# Mutating an antibody Fv against a bacterial YgiT-type zinc finger protein

A protein surface that mixes nonpolar and polar groups poses a double problem: a binder must shield the first from water while replacing any hydrogen bonds that the second lose on burial. The site studied here, on a bacterial YgiT-type zinc finger domain-containing protein, spread such a mixture over helix, strands and loops. Nothing was measured in a laboratory; every structure and outcome came from computer prediction.

Target sequence: MKQCTFCKGTAQEGLSTFTADLGDCIVIIRNVPSHICEQCGETYYTTEVMQQVYRIVQSVRETMSEITVVNYRPAA

Starting Fv: VH: QVQLVQSGAEVKKPGASVKVSCKAFGYTFTDYAIHWVRQAPGQGLEWVGWIWILFGKTNYAQKFQGRVTMTRDTSISTAYMELSRLRSDDTAVYYCARGDILKNKLDIWGQGTMVTVSS VL: DIQMTQSPSSVSASVGDRVTIACRASESIGSALNWYQQRPGKAPQLLIYAASTLGSGVPSRFSGSGSGTDFTLTINSLQPEDFATYYCQQVFTMFFTFGGGTKLEIK

In silico complex, binder last:
């Protein structure tokens, strides 16, 4: 467990939704493995998870859809 | 041609704030992170935090929680680090460095900005 | 946080020598370890990433090895320009950590 960067709470493991408006599309990634602050609700990702979110976002941008909703999948 | 250029040296009093800039040239700014790393005189490197430029998401070392803010302005390819409530032990050279997202290698470094905190 | 311990803190060696620098992580970091060189008065420069992969333009006399907790940077046939301080860095967690550095002095 890690201390929250915005408050004194601790972060617990859970799942969260990543949402980003990239200008040319909106990406929603559900069920992202996260550490979630029990006090303020702020979310944190491990480096591996952040790298995979990045890969998913880049893949989604190639589809040219205005909005895309996908579930998180770990790297193969 | 790929480079990071930082703002000039700063002299501050304890309790003040400082904001250091880091302007990127020669690459797509939003494809990378910017890391901030400091080095007190005669000491080693200390990671301060990073900003994921595309999304503006930040992570800070726990030592700096509540005192540091990292931002960016993508329209001018510039990252910023602001450190508040300065103490004499914040005296250091502050580097920005480009980090790729997938491998977290810091392959391009700015020239450093000396921040001196004295009464 | 993951603590990174470098040894030795300094080493004195001659041109042509083989020098080995160690870095130990307080818990397993897989291969998520980088090495940097900092010459006096200069910004650091990337040498090695992913424990063993050379950075762009880095001479082949540098090599990295290790995984888990124990890592090594090796300089084969030390050159005068290798006079510098060397840092390891873990990039495994969401908070990155540098080792304390190893100063390499030329005899």
């Amino acid at each position: 467990m890690k201390q929250c960067t915005f408050c004194k709470g601790t972060a617990q493991e859970g799942l969260s939704t990543f949402t980003a408006d990239l200008g040319d599309c909106i990406v929603i990634i559900r069920n992202v493995p996260s550490h979630i602050c029990e006090q303020c609700g702020e979310t944190y990702y491990t480096t591996e998870v952040m790298q995979q979110v990045y890969r998913i976002v880049q893949s989604v941008r190639e589809t040219m859809s205005e909005i895309t909703v996908v579930n998180y999948r770990p790297a193969a | 041609q790929v480079q990071l250029v930082q703002s000039g040296a700063e002299v501050k009093k304890p309790g003040a704030s400082v904001k250091v800039s880091c302007k990127a040239f020669g690459y797509t700014f939003t494809d990378y992170a910017i890391h901030w790393v400091r080095q007190a005189p005669g000491q080693g490197l200390e990671w301060v935090g990073w900003i994921w430029i595309l999304f503006g998401k930040t992570n800070y070392a726990q030592k700096f929680q509540g005192r540091v803010t990292m931002t960016r302005d993508t329209s001018i390819s510039t990252a910023y680090m602001e450190l508040s409530r300065l103490r004499s032990d914040d005296t250091a050279v502050y580097y920005c460095a480009r980090g790729d997202i997938l491998k977290n290698k810091l392959d391009i470094w700015g020239q450093g900005t000396m921040v001196t905190v004295s009464s | 946080d993951i603590q990174m311990t470098q040894s030795p803190s300094s080493v004195s060696a001659s041109v042509g020598d083989r020098v080995t620098i160690a870095c130990r992580a307080s818990e397993s970091i897989g291969s998520a370890l980088n090495w940097y060189q900092q010459r006096p008065g200069k910004a650091p420069q990337l040498l090695i990433y992913a424990a063993s992969t050379l950075g762009s333009g880095v001479p082949s006399r540098f090599s990295g090895s290790g995984s888990g907790t124990d890592f090594t940077l090796t300089i084969n046939s030390l050159q005068p320009e290798d006079f510098a301080t060397y840092y390891c860095q873990q990039v495994f967690t969401m908070f990155f950590t540098f080792g304390g550095g190893t100063k390499l002095e030329i005899k």

Numbering runs sequentially along each chain, without an antibody scheme. Antibody residues are labelled heavy-chain or light-chain, and unlabelled residues belong to the target. Each step was made from, and compared with, the best design so far.

1. Heavy-chain D31F and light-chain F92Y replaced residues that only grazed the target's Tyr54 and Thr47, respectively. The pair ranked worse and was dropped. The variant could not be placed reliably on the target, so contacts offered no explanation.

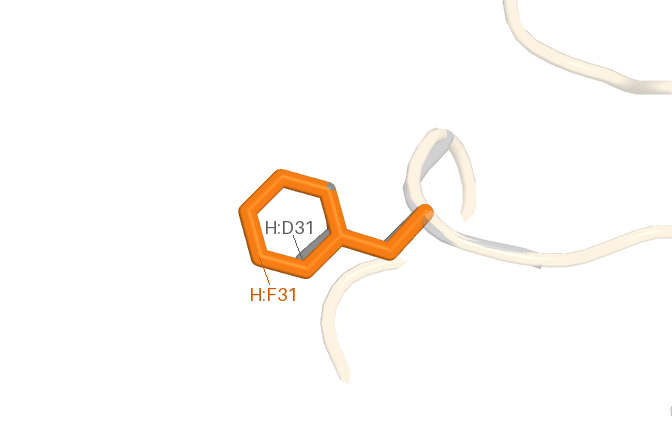
Heavy-chain D31F on the earlier pose, with the old side chain gray and the new orange; target residues, blue elsewhere, lie too far away to be drawn. In every panel, a dashed line is a polar contact in that particular model; only those that persist from model to model count as bonds in the text.

2. Heavy-chain L54K changed a CDR-H2 leucine that rested against Leu22 in a target loop. It was predicted to diminish binding greatly and was discarded. No dependable complex emerged, plausibly because a charged amine was a poor partner for a nonpolar side chain.

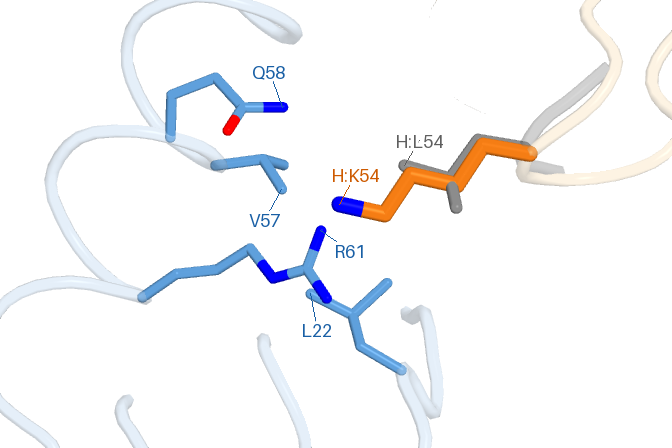
Heavy-chain L54K on the earlier pose, with target Leu22, Val57, Gln58 and Arg61.

3. Heavy-chain I101Y altered a CDR-H3 isoleucine that lay against Tyr54 and hydrogen-bonded through its backbone to Gln51. The calculation disfavored it, and isoleucine stayed. The new contacts were uncertain, but a phenol ring may have been too bulky beside the helix.

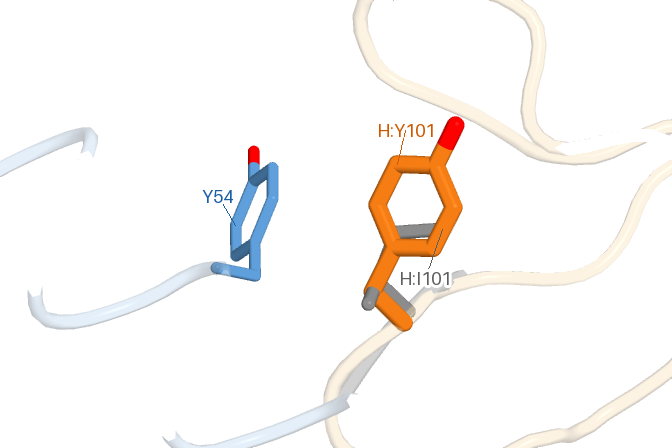
Heavy-chain I101Y beside target Tyr54.

4. Heavy-chain N104A shortened an asparagine that brushed Thr47 and Gln51, while light-chain A32Y enlarged a CDR-L1 alanine with no steady target contact. The variant ranked far better, and both mutations were carried forward. The tyrosine covered Thr47 and Glu48 and hydrogen-bonded to Gln51, the new alanine remained peripheral, and heavy-chain Gln62 reached Thr5 and Lys8. A ring that filled space and supplied a polar partner offered a likely explanation, although neither mutation was tested alone.

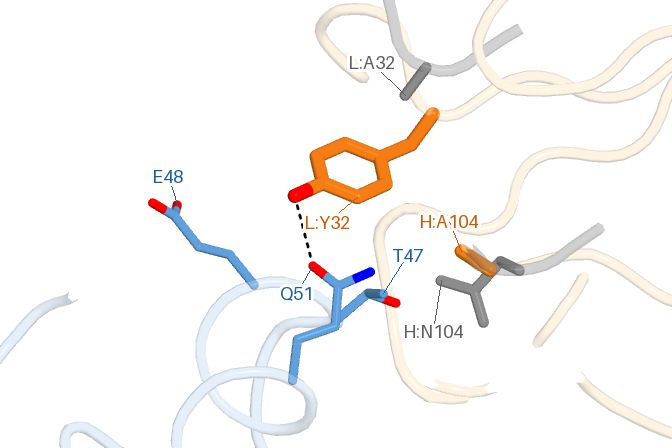
Light-chain A32Y and heavy-chain N104A with target Thr47, Glu48 and Gln51.

5. Heavy-chain L102S was paired with light-chain V91D. The leucine had leaned on Tyr54 and Arg55 with its backbone hydrogen-bonded to Gln51, and the valine's backbone had bonded to Thr47. The pair was strongly disfavored and set aside. Both hydrogen bonds survived, but serine lost the leucine's packing, and heavy-chain Gln62 left Lys8. Lost nonpolar contact or the cost of burying a carboxylate could have been responsible.

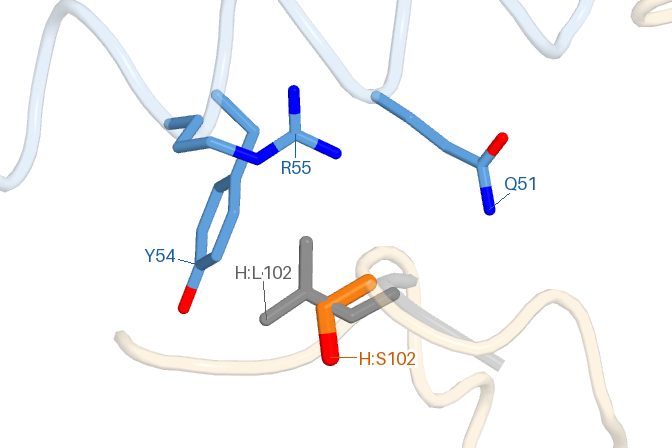
Heavy-chain L102S with target Gln51, Tyr54 and Arg55.

6. Heavy-chain L54Q/K57W replaced the leucine against Leu22 and a lysine at the fringe of Phe18. This step ranked far worse and was not kept. With no trustworthy pose, added polarity at the first position could not be separated from added bulk at the second.

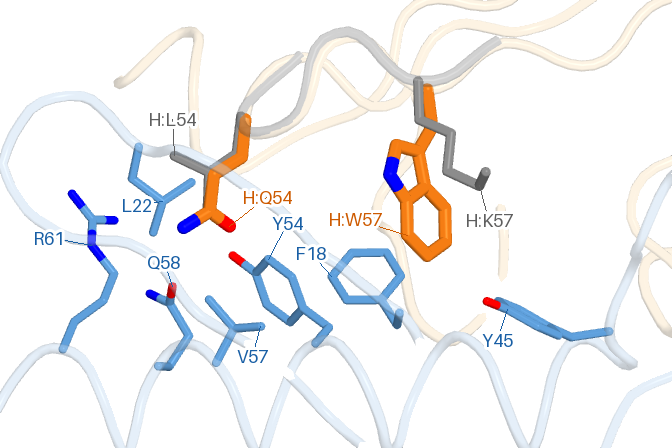
Heavy-chain L54Q/K57W on the earlier pose, with target residues including Phe18, Leu22 and Val57.

7. Heavy-chain L102Q changed the leucine on Tyr54 and Arg55, and light-chain M94L changed a CDR-L3 methionine nestled against Tyr44, Tyr45 and Met50. Predicted binding diminished sharply, and both were rejected. The arrangement was unresolved. Glutamine may have been too polar, or branched leucine less adaptable than methionine.

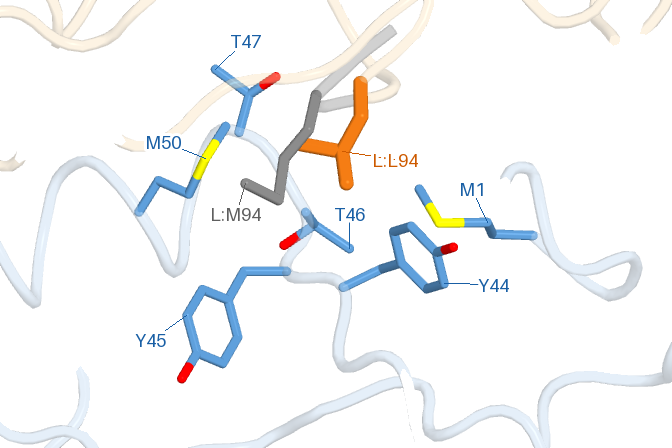
Light-chain M94L with target residues including Tyr44, Tyr45 and Met50.

8. Heavy-chain A104Y enlarged the alanine bordering Thr47 and Gln51, while light-chain M94Q put an amide in place of that same methionine. The calculation strongly disfavored the combination, which was dropped. No reliable structure showed whether crowding by tyrosine or loss of the nonpolar thioether mattered more.

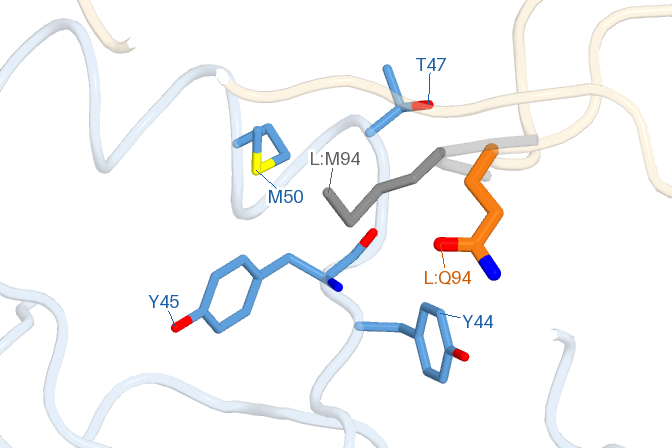
Light-chain M94Q with target Tyr44, Tyr45, Thr47 and Met50.

9. Heavy-chain F55I was combined with light-chain F92Y. The first phenylalanine had touched Phe18, Ala20, Leu22 and Val57, and the second now held Thr47 through backbone hydrogen bonds. The variant ranked better and became the best design so far. Isoleucine retained Phe18 and Ala20, and tyrosine kept the backbone bonds. Heavy-chain Asp31 gained a hydrogen bond to Gln58 and a salt bridge to Arg61, and heavy-chain Trp52 reached Val57. Meanwhile, heavy-chain Ile101 lost its bond to Gln51, and light-chain Met94 left Tyr44 and Tyr45. The smaller side chain perhaps let the antibody resettle along the helix, but neither mutation was isolated.

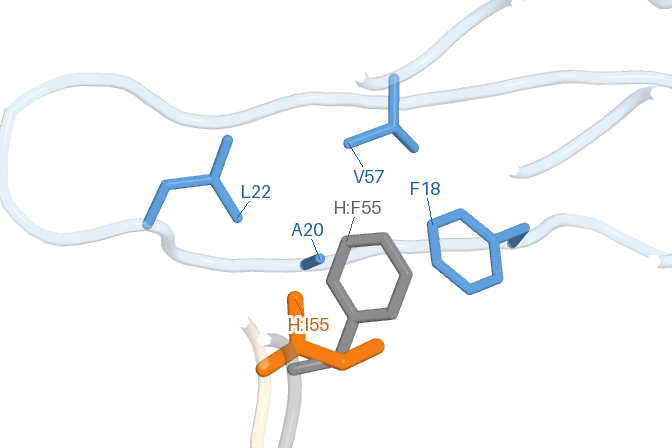
Heavy-chain F55I with target Phe18, Ala20, Leu22 and Val57.

10. Heavy-chain K103E reversed a charge at the edge of Gln51, and light-chain F95L removed a ring lying against Thr5 and Tyr44. The result ranked far worse and was discarded. Glutamate stayed peripheral, leucine reached only Thr5, and the recent gains of heavy-chain Asp31 and Trp52 disappeared. Either mutation might have shifted the whole interface.

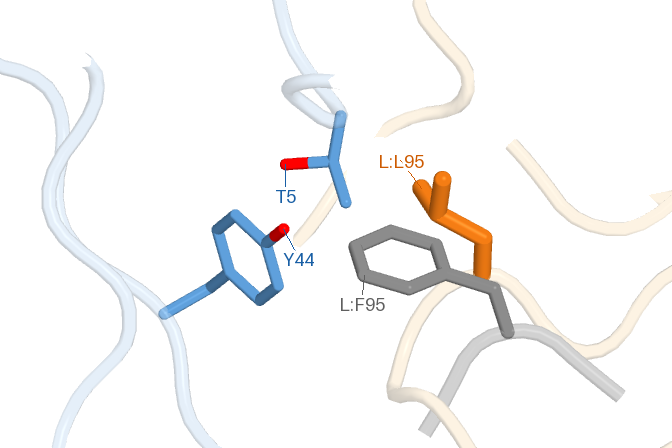
Light-chain F95L with target Thr5 and Tyr44.

11. Heavy-chain I101L/A104Q changed the isoleucine on Tyr54 and the alanine near Thr47 and Gln51. It was predicted to diminish binding substantially and was not retained. Leucine still met Tyr54 and glutamine pressed against Thr47, but heavy-chain Asp31 lost Gln58 and Arg61. The added local contact may have come at the expense of fit farther along the helix.

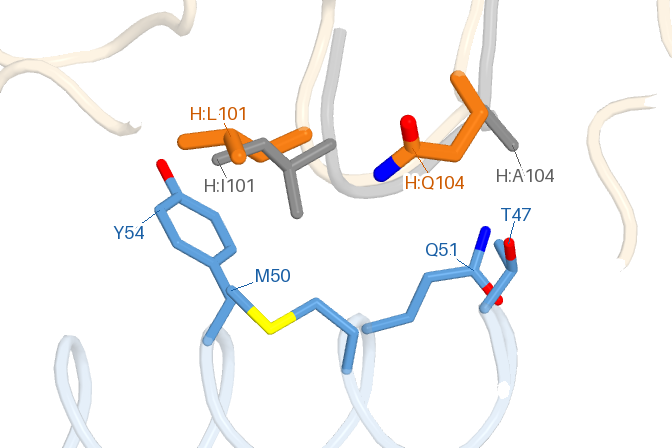
Heavy-chain I101L/A104Q with target Thr47, Met50, Gln51 and Tyr54.

12. Heavy-chain L102I moved the branch point of the side chain on Tyr54 and Arg55, while light-chain Y32W enlarged the ring contacting Thr47, Glu48 and Gln51. The pair was heavily disfavored and dropped. No credible pose resulted. Both mutations broadly preserved chemical character, which suggested a problem of shape.

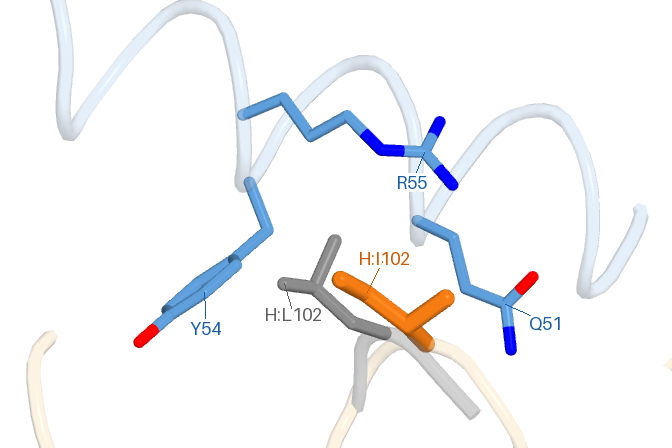
Heavy-chain L102I with target Gln51, Tyr54 and Arg55.

13. Heavy-chain L54G removed a side chain now touching Leu22 and Arg61, and light-chain F95T replaced the ring on Thr5 and Tyr44. The variant ranked far worse and was set aside. Its placement was uncertain, probably reflecting the loss of nonpolar surface at one or both positions.

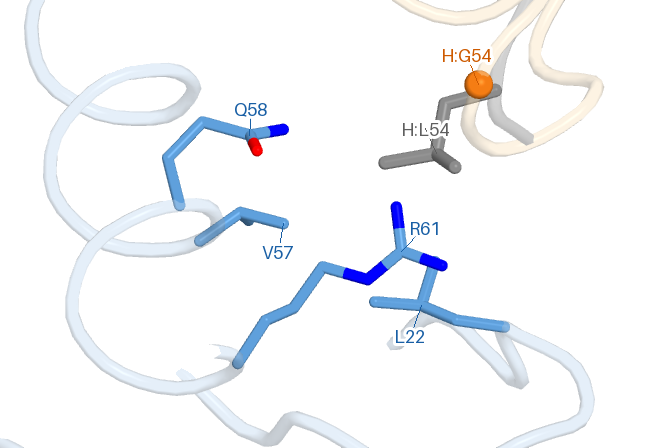
Heavy-chain L54G with target Leu22, Val57, Gln58 and Arg61.

14. Heavy-chain A33F enlarged a CDR-H1 alanine that had no lasting contact with the target. It was predicted to boost binding and was carried forward. The ring only skimmed Tyr54, but heavy-chain Ile101 gained contact with Met50 and Gln51 and recovered its backbone bond to Gln51. The benefit therefore seemed indirect, perhaps from bracing CDR-H3.

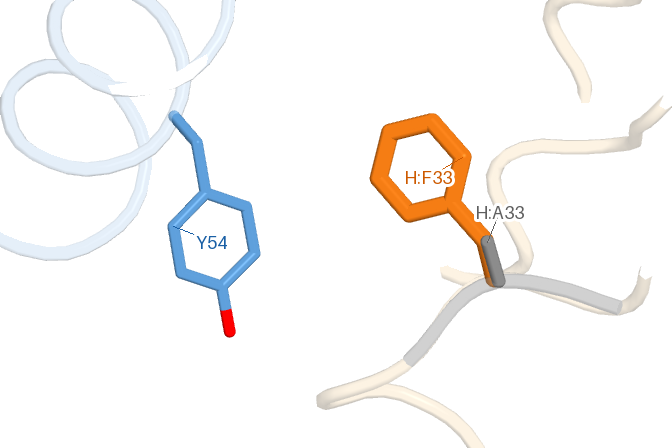
Heavy-chain A33F beside target Tyr54.

15. Light-chain Y92N replaced the tyrosine whose backbone hydrogen-bonded to Thr47. The ranking was essentially unchanged, and tyrosine stayed. Asparagine made the same bonds, suggesting that the main chain did the work here.

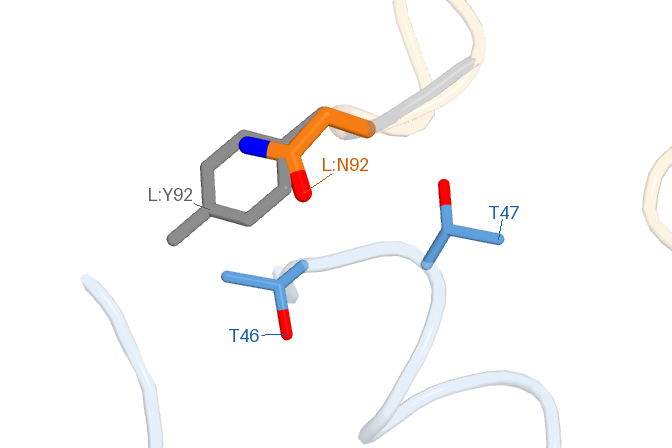
Light-chain Y92N with target Thr46 and Thr47.

16. Heavy-chain L54N/I101F altered the leucine on Leu22 and Arg61 and the isoleucine on Met50, Gln51 and Tyr54. The calculation strongly disfavored it, and neither mutation was kept. The contacts could not be established, but the result echoed both the polarity of step 2 and the aromatic bulk of step 3.

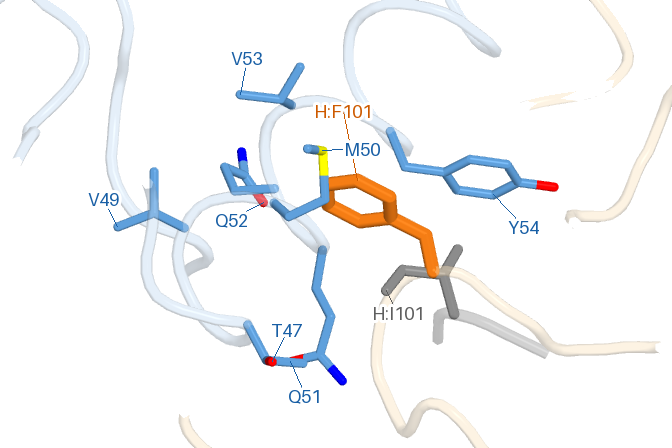
Heavy-chain I101F on the earlier pose, with target residues including Met50, Gln51 and Tyr54.

17. Heavy-chain W52N replaced a tryptophan spanning Phe18, Met50, Val53, Tyr54 and Val57. Predicted binding fell steeply, so tryptophan remained. No convincing complex was modelled, presumably because a small amide could not cover the nonpolar patch between strand and helix.

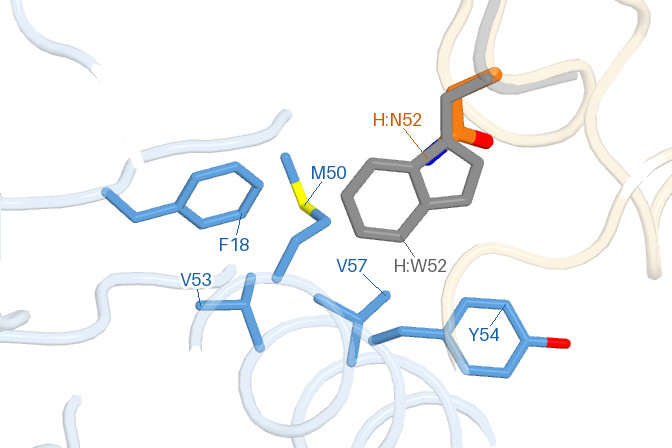
Heavy-chain W52N on the earlier pose, with target Phe18, Met50, Val53, Tyr54 and Val57.

18. Light-chain Y32W, this time alone, replaced the tyrosine that covered Thr47 and Glu48 and hydrogen-bonded to Gln51. It ranked about the same, and tyrosine was retained. Tryptophan lay against the same residues without the hydrogen bond, and light-chain Phe95 reached Phe6, so extra packing may have compensated. This tolerance pointed to heavy-chain L102I as the likelier liability in step 12, although the background had since changed.

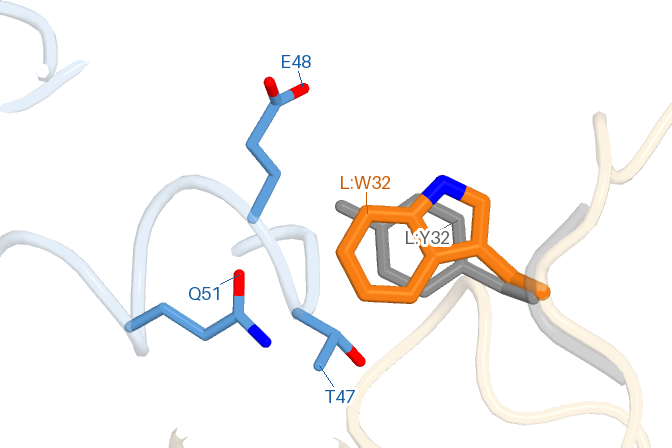
Light-chain Y32W with target Thr47, Glu48 and Gln51.

The best design overall came from step 14 and carried heavy-chain A33F/F55I/N104A and light-chain A32Y/F92Y. It ranked far better than the start, and its interface was predicted with confidence.

Final Fv: VH: QVQLVQSGAEVKKPGASVKVSCKAFGYTFTDYFIHWVRQAPGQGLEWVGWIWILIGKTNYAQKFQGRVTMTRDTSISTAYMELSRLRSDDTAVYYCARGDILKAKLDIWGQGTMVTVSS VL: DIQMTQSPSSVSASVGDRVTIACRASESIGSYLNWYQQRPGKAPQLLIYAASTLGSGVPSRFSGSGSGTDFTLTINSLQPEDFATYYCQQVYTMFFTFGGGTKLEIK

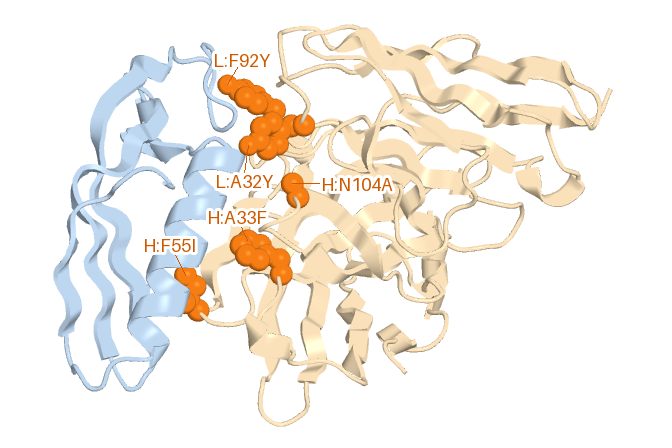
The final complex, with the target pale blue, the antibody pale orange and side chains that differ from the start as orange spheres.

The predictions favored a closely fitted nonpolar core. Heavy-chain Trp52 supplied a broad ring across Phe18 and the helix, with aliphatic side chains at heavy-chain 54 and 55 beside Leu22. Heavy-chain Ile101 and Leu102 met Tyr54 while their backbones bonded to Gln51, apparently helped by heavy-chain Phe33. Light-chain Met94 and Phe95 extended the cover over Met50, Tyr44 and Thr5.

Around that core, the favored design placed an aromatic ring at light-chain 32 against Thr47, Glu48 and Gln51, offered Thr47 the backbone of light-chain 91 to 93, and paired heavy-chain Asp31 with Gln58 and Arg61. Single mutations argued against lysine at heavy-chain 54, tyrosine at heavy-chain 101 and a small polar residue at heavy-chain 52. Paired mutations argued, less decisively, against enlarging heavy-chain Ala104, adding acids at heavy-chain 103 or light-chain 91, and replacing heavy-chain Leu102 or light-chain Met94 and Phe95, even with similar side chains.